# A nanobody interface on a bacterial Aha1-like domain

The target was a bacterial protein containing an Activator of Hsp90 ATPase homologue 1/2-like C-terminal domain. Its site combined a strand surface, neighbouring helices and the loops around them.

Target sequence: MKGNLQFDFLVDKDNNTLTIVREFNAERQLVWDCYTKLEFLDKWFAPKPFTTKTKSMDFKNGGHWHYAMIDPEGPEYWGYTEYYDVNPIDYYRSIDSFCDSEGTINQELPTANWKVTFTDKGENAIVTTVVSYDSLNELEAVINMGMEEGMLSTLEKLDELLVALKK

Starting nanobody: DVQLVESGGGLVQPGGSLRLSCAASESNSFILVMAWYRQGPGEQRELVAVISFHRGPGYADSVKGRFTISRDNAKNMVYLLMSNLRPEDTAVYYCNRNGFGPWGQGTQVTVSS

Predicted structure:
Amino acid sequence: MKGNLQFDFLVDKDNNTLTIVREFNAERQLVWDCYTKLEFLDKWFAPKPFTTKTKSMDFKNGGHWHYAMIDPEGPEYWGYTEYYDVNPIDYYRSIDSFCDSEGTINQELPTANWKVTFTDKGENAIVTTVVSYDSLNELEAVINMGMEEGMLSTLEKLDELLVALKK
Amino acid sequence: DVQLVESGGGLVQPGGSLRLSCAASESNSFILVMAWYRQGPGEQRELVAVISFHRGPGYADSVKGRFTISRDNAKNMVYLLMSNLRPEDTAVYYCNRNGFGPWGQGTQVTVSS
Repeated sequence: MKGNLQFDFLVDKDNNTLTIVREFNAERQLVWDCYTKLEFLDKWFAPKPFTTKTKSMDFKNGGHWHYAMIDPEGPEYWGYTEYYDVNPIDYYRSIDSFCDSEGTINQELPTANWKVTFTDKGENAIVTTVVSYDSLNELEAVINMGMEEGMLSTLEKLDELLVALKK
Repeated sequence: DVQLVESGGGLVQPGGSLRLSCAASESNSFILVMAWYRQGPGEQRELVAVISFHRGPGYADSVKGRFTISRDNAKNMVYLLMSNLRPEDTAVYYCNRNGFGPWGQGTQVTVSS
């Protein structure tokens, strides 16, 4: 049963960061796999009603994830993630960029810097996600665009996936 | 189906300001990305500004420091605040979901001394 699973959305305006703390009713290894393997990411990463389509992925230091979030009505929103500081089952860092369907990163557009950390809580796992922005204006802009709503939507999809995987 | 309607254009002197508005018809839909584009006479449409729910706002080099993209979730509106306008900013401005059609009619901005 889900019980009282932690979810915190913490804004740090002094350091221009968002911290999302989320408890999952699953072992750390399984949650790590869901964040790092395309067959799982494709099932949960995009907020409702969008879906995820991976074009290519190589999860390692210096590796990448080229993906789209697909609108049910057709539009595709492409992203390119570059992985670094990968410490298996513990944490990783990444830079997420705007790109086209061929994987060409738009160098004029901003990136987002992510650190995703996985810790144990008994039989459960906690994922701590820190997203860093270059300025307070950028931080406030994503909050006003719906960052908390989007993250909650995606993480609820991950809950559903984890239930299905444990059967 | 999302319809995007641009407004707020007009004639302005160099150094002036305008705020463009983009109204989205589906108030209950989650918006991943919204962008402003512009098209000058005889030119191709170019990206001016973009905002997403997880990446900070981005701007073309030609408008950095002068233009600000923002969203008002309560009104389901996306704005482009343009300041210190220059004659080369003259164009039809369009809002769009990151270049994916269909395109609206746009709103004309003319900067003329």

All structures and effects described here were predicted by computer and judged at the interface; none was measured. Residues are numbered sequentially along each chain, not by an antibody scheme. Each trial made one swap in the binder and was compared with the working design, the best one up to that point.

## CDR1 and CDR2 against the strands and helices

Trial 1 made p.His54Arg in CDR2. The histidine had packed against the target's Trp114 and Met147 and hydrogen-bonded to Asp96, while its backbone bonded to Tyr133. Predicted affinity was far lower, and the variant could not be placed with confidence. A long, charged side chain probably did not fit this largely nonpolar pocket.

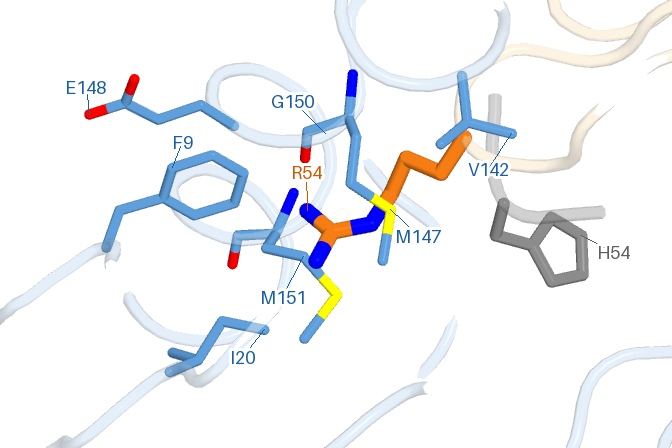
The p.His54Arg swap laid onto the working design's pose near target Val142, Met147 and Met151, with the old side chain gray, the new one orange and target residues blue. Dashes in these pictures mark polar contacts in a single prediction; some don't hold up in repeat predictions, and the text doesn't count them.

In trial 2, p.Val33Trp enlarged a CDR1 residue that rested on the target's Tyr77 and Phe98. The swap was predicted to be tolerated, with no clear gain, and was not kept. Tryptophan touched the same partners, while polar contacts were gained in CDR3 and lost at binder Arg55. There seemed to be room here, but little reward for filling it.

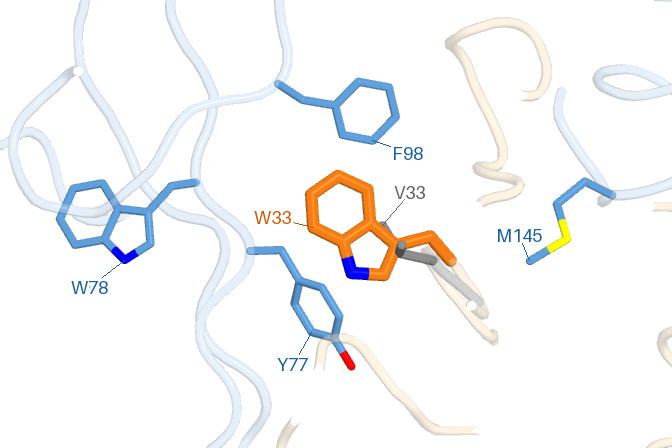
The p.Val33Trp swap beside target Tyr77, Trp78 and Phe98.

Trial 3 tested p.Arg55Thr. This CDR2 arginine had formed a salt bridge with the target's Asp96, hydrogen-bonded to Tyr67 and the Ser97 backbone, and lain against Ser97 and Phe98. Predicted affinity was lower. Threonine retained only the Phe98 contact, and binder His54 also lost its bond to Asp96. The polar network apparently depended on arginine's reach and charge.

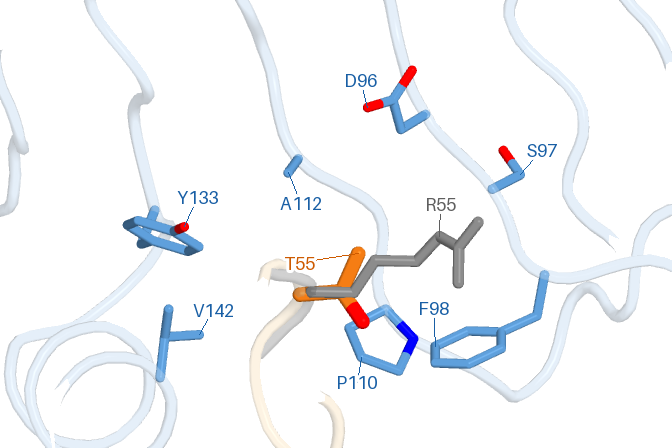
The p.Arg55Thr swap with target Asp96, Ser97 and Phe98.

Next door, binder Gly56 only grazed the target's Pro110, Tyr133, Glu138 and Val142. Trial 4 introduced p.Gly56Trp, which was predicted to be severely damaging. No reliable binding arrangement emerged, suggesting that the sparse contacts of glycine had not meant space for a large ring.

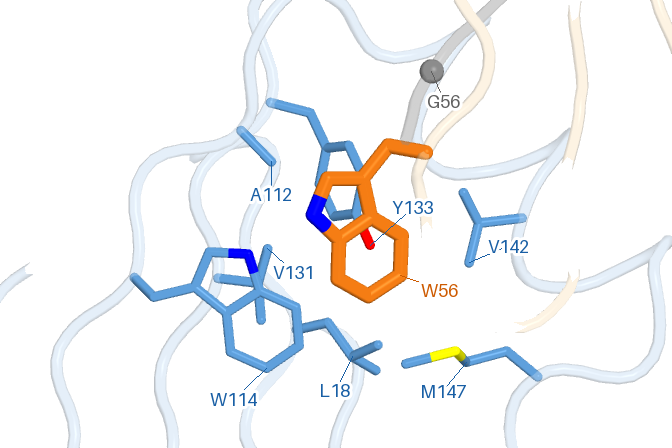
The p.Gly56Trp swap among target Trp114, Tyr133 and Val142.

Trial 5 applied p.Phe30Ile to a CDR1 ring lying against the target's Pro47, Phe50, Gly146, Glu149 and Gly150. Predicted affinity fell, and the variant's position on the target was uncertain. A flat ring can cover proline and the backbone exposed at glycines, which branched isoleucine may have done less well.

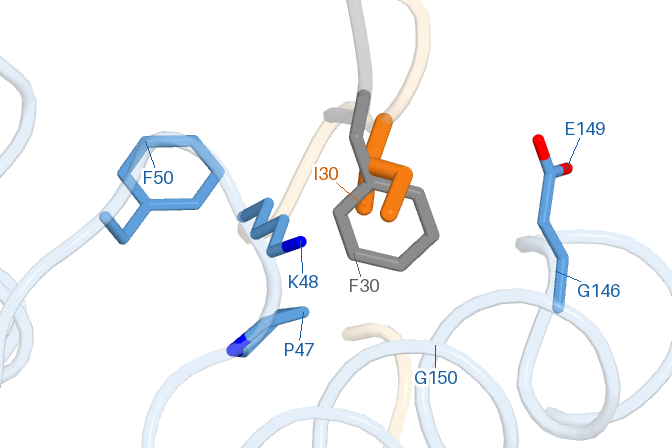
The p.Phe30Ile swap near target Pro47, Phe50, Gly146 and Gly150.

Trial 6 brought p.Ser52Lys to CDR2, where the small serine sat against the target's Phe98. The swap was predicted to be highly damaging and left no trustworthy model of the complex. Lysine probably forced both length and charge into a tight, aromatic spot.

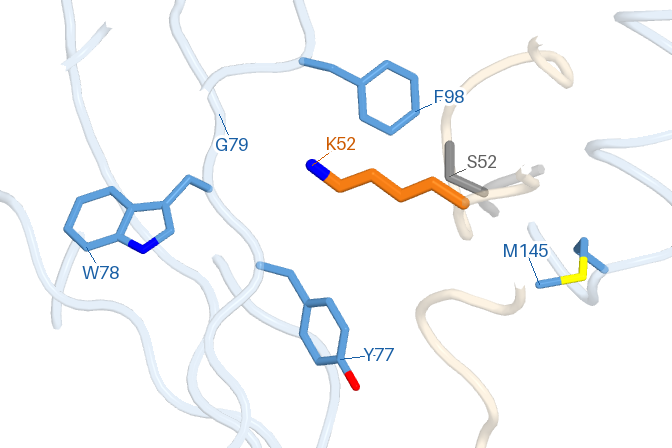
The p.Ser52Lys swap beside target Tyr77, Phe98 and Met145.

In trial 7, p.Phe53Trp replaced a CDR2 ring surrounded by the target's Pro47, Met69, Met147 and Gly150. Predicted affinity was higher, and this became the working design. Tryptophan kept those partners and also reached Met151, although binder Arg97 stopped packing against target Tyr77. The larger ring likely filled the pocket better, with flexible methionines settling around it.

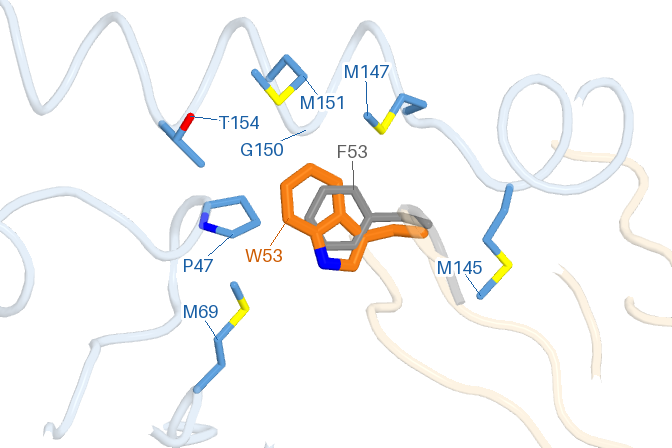
The p.Phe53Trp swap among target Pro47, Met69, Met147 and Met151.

Trial 8 returned to the binder's glycine with p.Gly56Val; it now brushed target Phe98 as well as its earlier neighbours. Predicted affinity dropped sharply. Valine packed against the target's Pro110, Tyr133 and Glu138, but binder His54 lost its backbone bond to Tyr133, and binder Met34 and Arg55 lost packing contacts. Together with the tryptophan result, this suggested that the loop needed glycine's small size or backbone freedom.

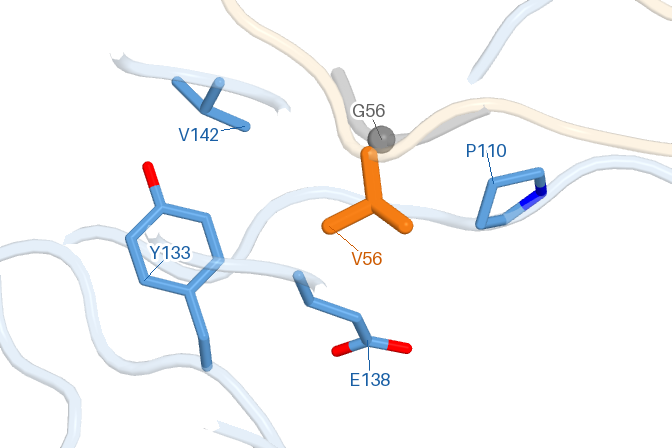
The p.Gly56Val swap with target Pro110, Tyr133, Glu138 and Val142.

## CDR3 at the acidic rim

Trial 9 made p.Arg97Ile, removing an arginine that formed salt bridges with the target's Asp71 and Glu73. The swap was predicted to be damaging. Isoleucine found no lasting partner, while binder Asn98 and Phe100 lost contact with target Tyr77 and Pro75, respectively. The positive charge had probably helped hold CDR3 against this edge.

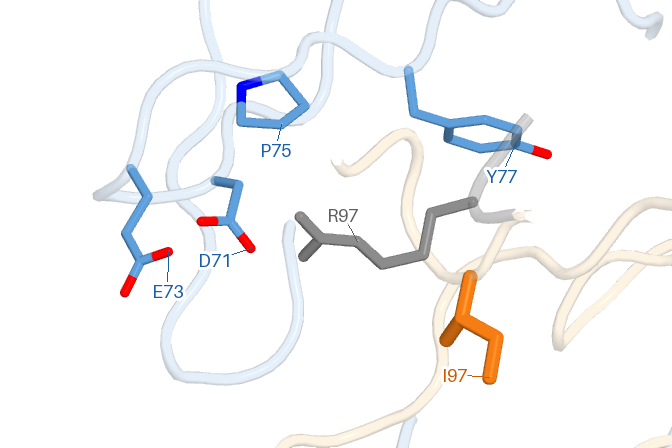
The p.Arg97Ile swap near target Asp71, Glu73, Pro75 and Tyr77.

In trial 10, p.Phe100Tyr added a hydroxyl to the binder ring resting on target Pro75. Predicted affinity was essentially unchanged, so phenylalanine stayed. Tyrosine made the same contact, and its hydroxyl appeared to contribute nothing.

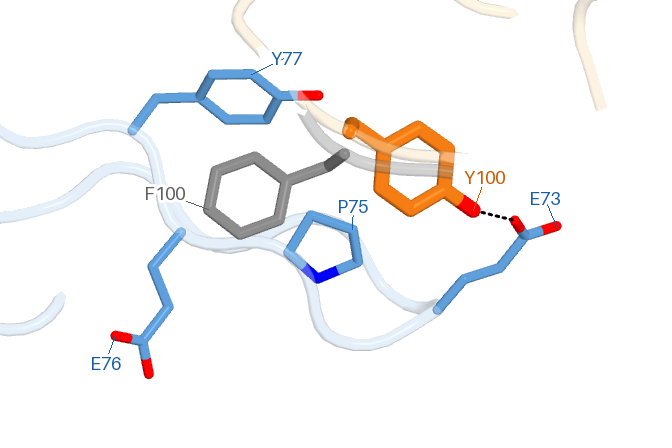
The p.Phe100Tyr swap beside target Pro75 and Glu76.

## Along CDR2

Trial 11 tested p.Val50Tyr at the start of CDR2, where valine touched the target's Leu109. Predicted affinity was much lower, and the binder's placement became unreliable. The bulky ring may have crowded a junction suited to a compact side chain.

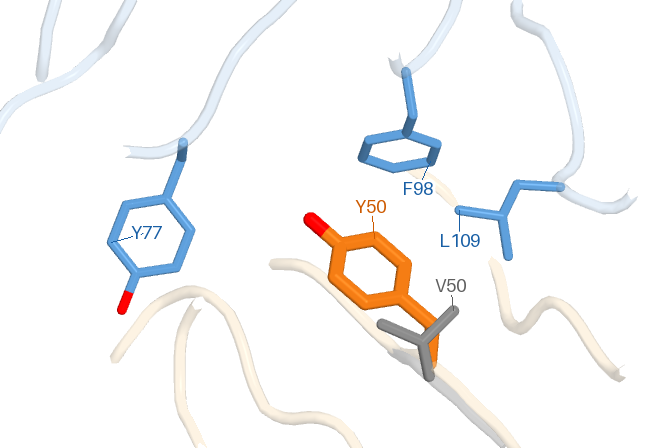
The p.Val50Tyr swap near target Tyr77, Phe98 and Leu109.

Trial 12 made p.His54Leu, at the histidine that contacted the target's Trp114 and Met147 and bonded to Asp96 and Tyr133. The swap was predicted to be advantageous and joined Trp53 in the working design. Leucine preserved the packing and the backbone bond to Tyr133, but gave up the bond to Asp96; binder Ile31 and Met34 also lost contact with target Met145. Considering the arginine result too, this pocket seemed to prefer a moderately sized, nonpolar occupant over a hydrogen-bonding one.

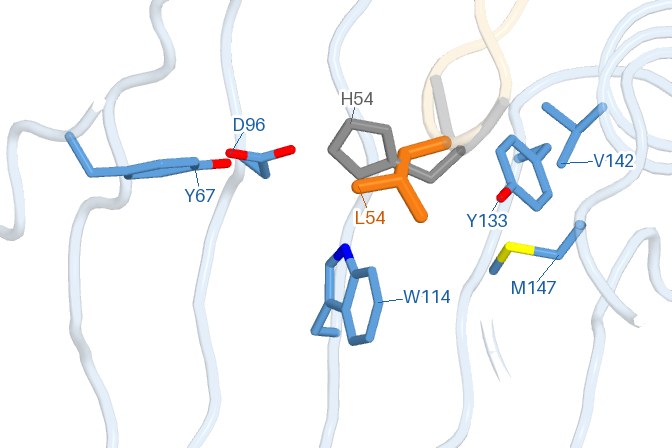
The p.His54Leu swap among target Asp96, Trp114, Tyr133 and Met147.

In trial 13, p.Ile51Met altered a binder residue lying on the target's Ala141 and Met145. It was predicted to be tolerated without improving matters, and was set aside. Methionine covered the same helix surface, and binder Arg71 gained a hydrogen bond to the Met145 backbone. Either hydrophobic shape apparently sufficed.

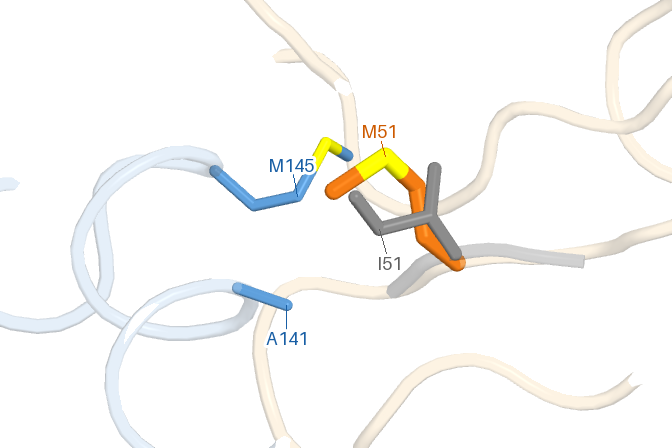
The p.Ile51Met swap against target Ala141 and Met145.

Trial 14 introduced p.Trp53Leu, where the binder's tryptophan spanned target Pro47, Met69, Met147, Gly150 and Met151. Predicted affinity went down. Of those partners leucine kept only Met147, leaning instead toward Met145 and Gly146, and binder Phe30 lost its own contact with Gly146. The order of tryptophan, then phenylalanine, with leucine also below tryptophan, pointed to a pocket that rewarded a broad ring.

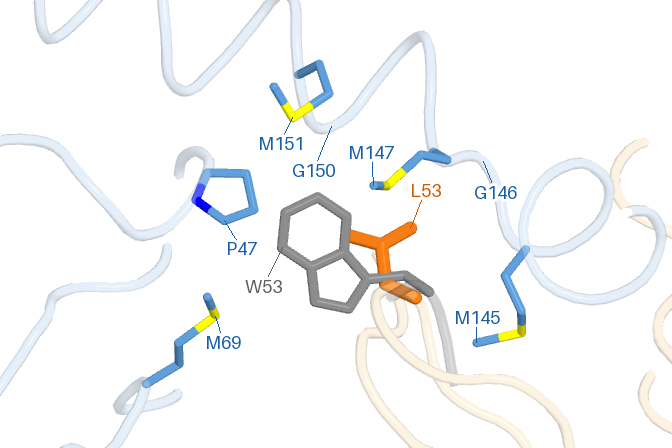
The p.Trp53Leu swap with target Pro47, Met69, Met147 and Met151.

Trial 15 made p.Tyr59His at a binder residue that only skimmed the target's Glu108 and Leu109. Predicted affinity stayed about level, and tyrosine was retained. Histidine merely brushed Glu108, consistent with a peripheral position.

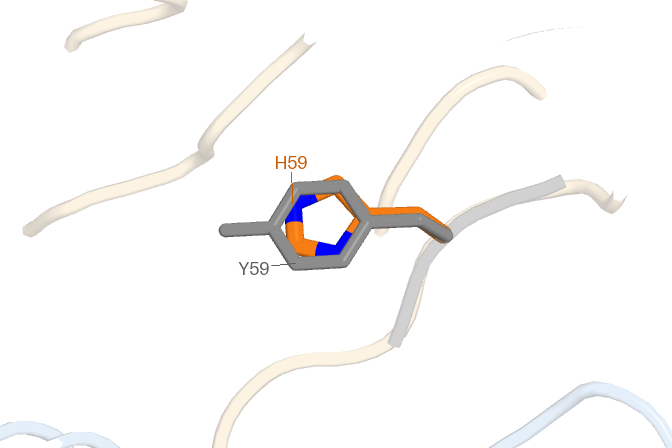
The p.Tyr59His swap, with no target residue close enough to be drawn.

In trial 16, p.Pro57Asp replaced a CDR2 proline that packed against the target's Glu138 and Ala141. Predicted affinity rose, and the swap was carried forward. Aspartate kept the Ala141 contact but placed a negative charge near Glu138, which would normally be unfavourable. Elsewhere, binder Asp61 gained packing with target Glu108, and binder Arg97 lost its salt bridge to target Asp71. These contacts did not explain the gain, though removing proline may have relaxed the loop.

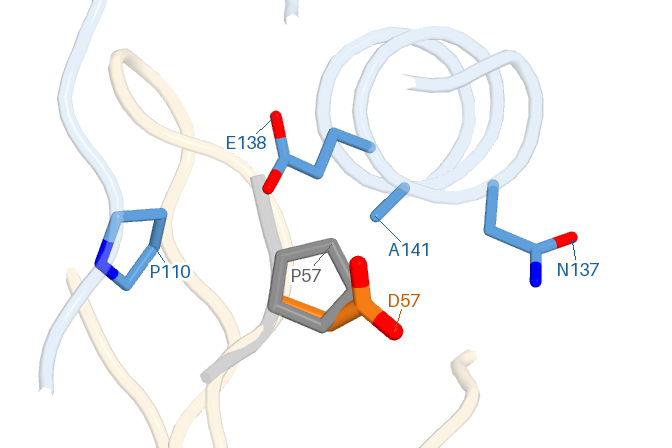
The p.Pro57Asp swap near target Asn137, Glu138 and Ala141.

## The assembled interface

The best design combined p.Phe53Trp, p.His54Leu and p.Pro57Asp, all in CDR2. Its predicted affinity was far higher than that of the starting nanobody, and its interface was modelled with confidence.

Final nanobody: DVQLVESGGGLVQPGGSLRLSCAASESNSFILVMAWYRQGPGEQRELVAVISWLRGDGYADSVKGRFTISRDNAKNMVYLLMSNLRPEDTAVYYCNRNGFGPWGQGTQVTVSS

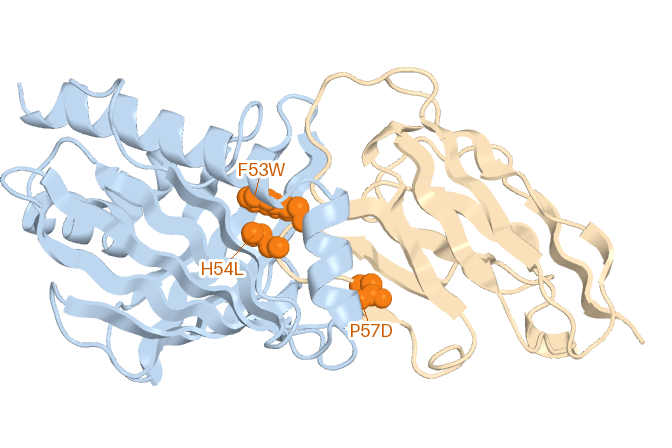
The whole final complex, with the target pale blue, the binder pale orange and the side chains that differ from the start shown as orange spheres.

The predictions favoured a binder anchored by CDR2: a large aromatic at position 53 among the target's methionines, a medium nonpolar side chain at 54 against target Trp114 and Met147, and arginine at 55 reaching target Asp96 and Tyr67. Aspartate was preferred to proline at binder position 57, for unclear reasons. Outside CDR2, they favoured phenylalanine at 30 and arginine at 97, although the latter had no steady contact in the final model.

Binder positions 33, 51, 59 and 100 accepted the alternatives tried without a predicted benefit. The predictions argued against bulk at 50, a long charged side chain at 52 or 54, shortening Arg55, shrinking Trp53, and replacing Gly56.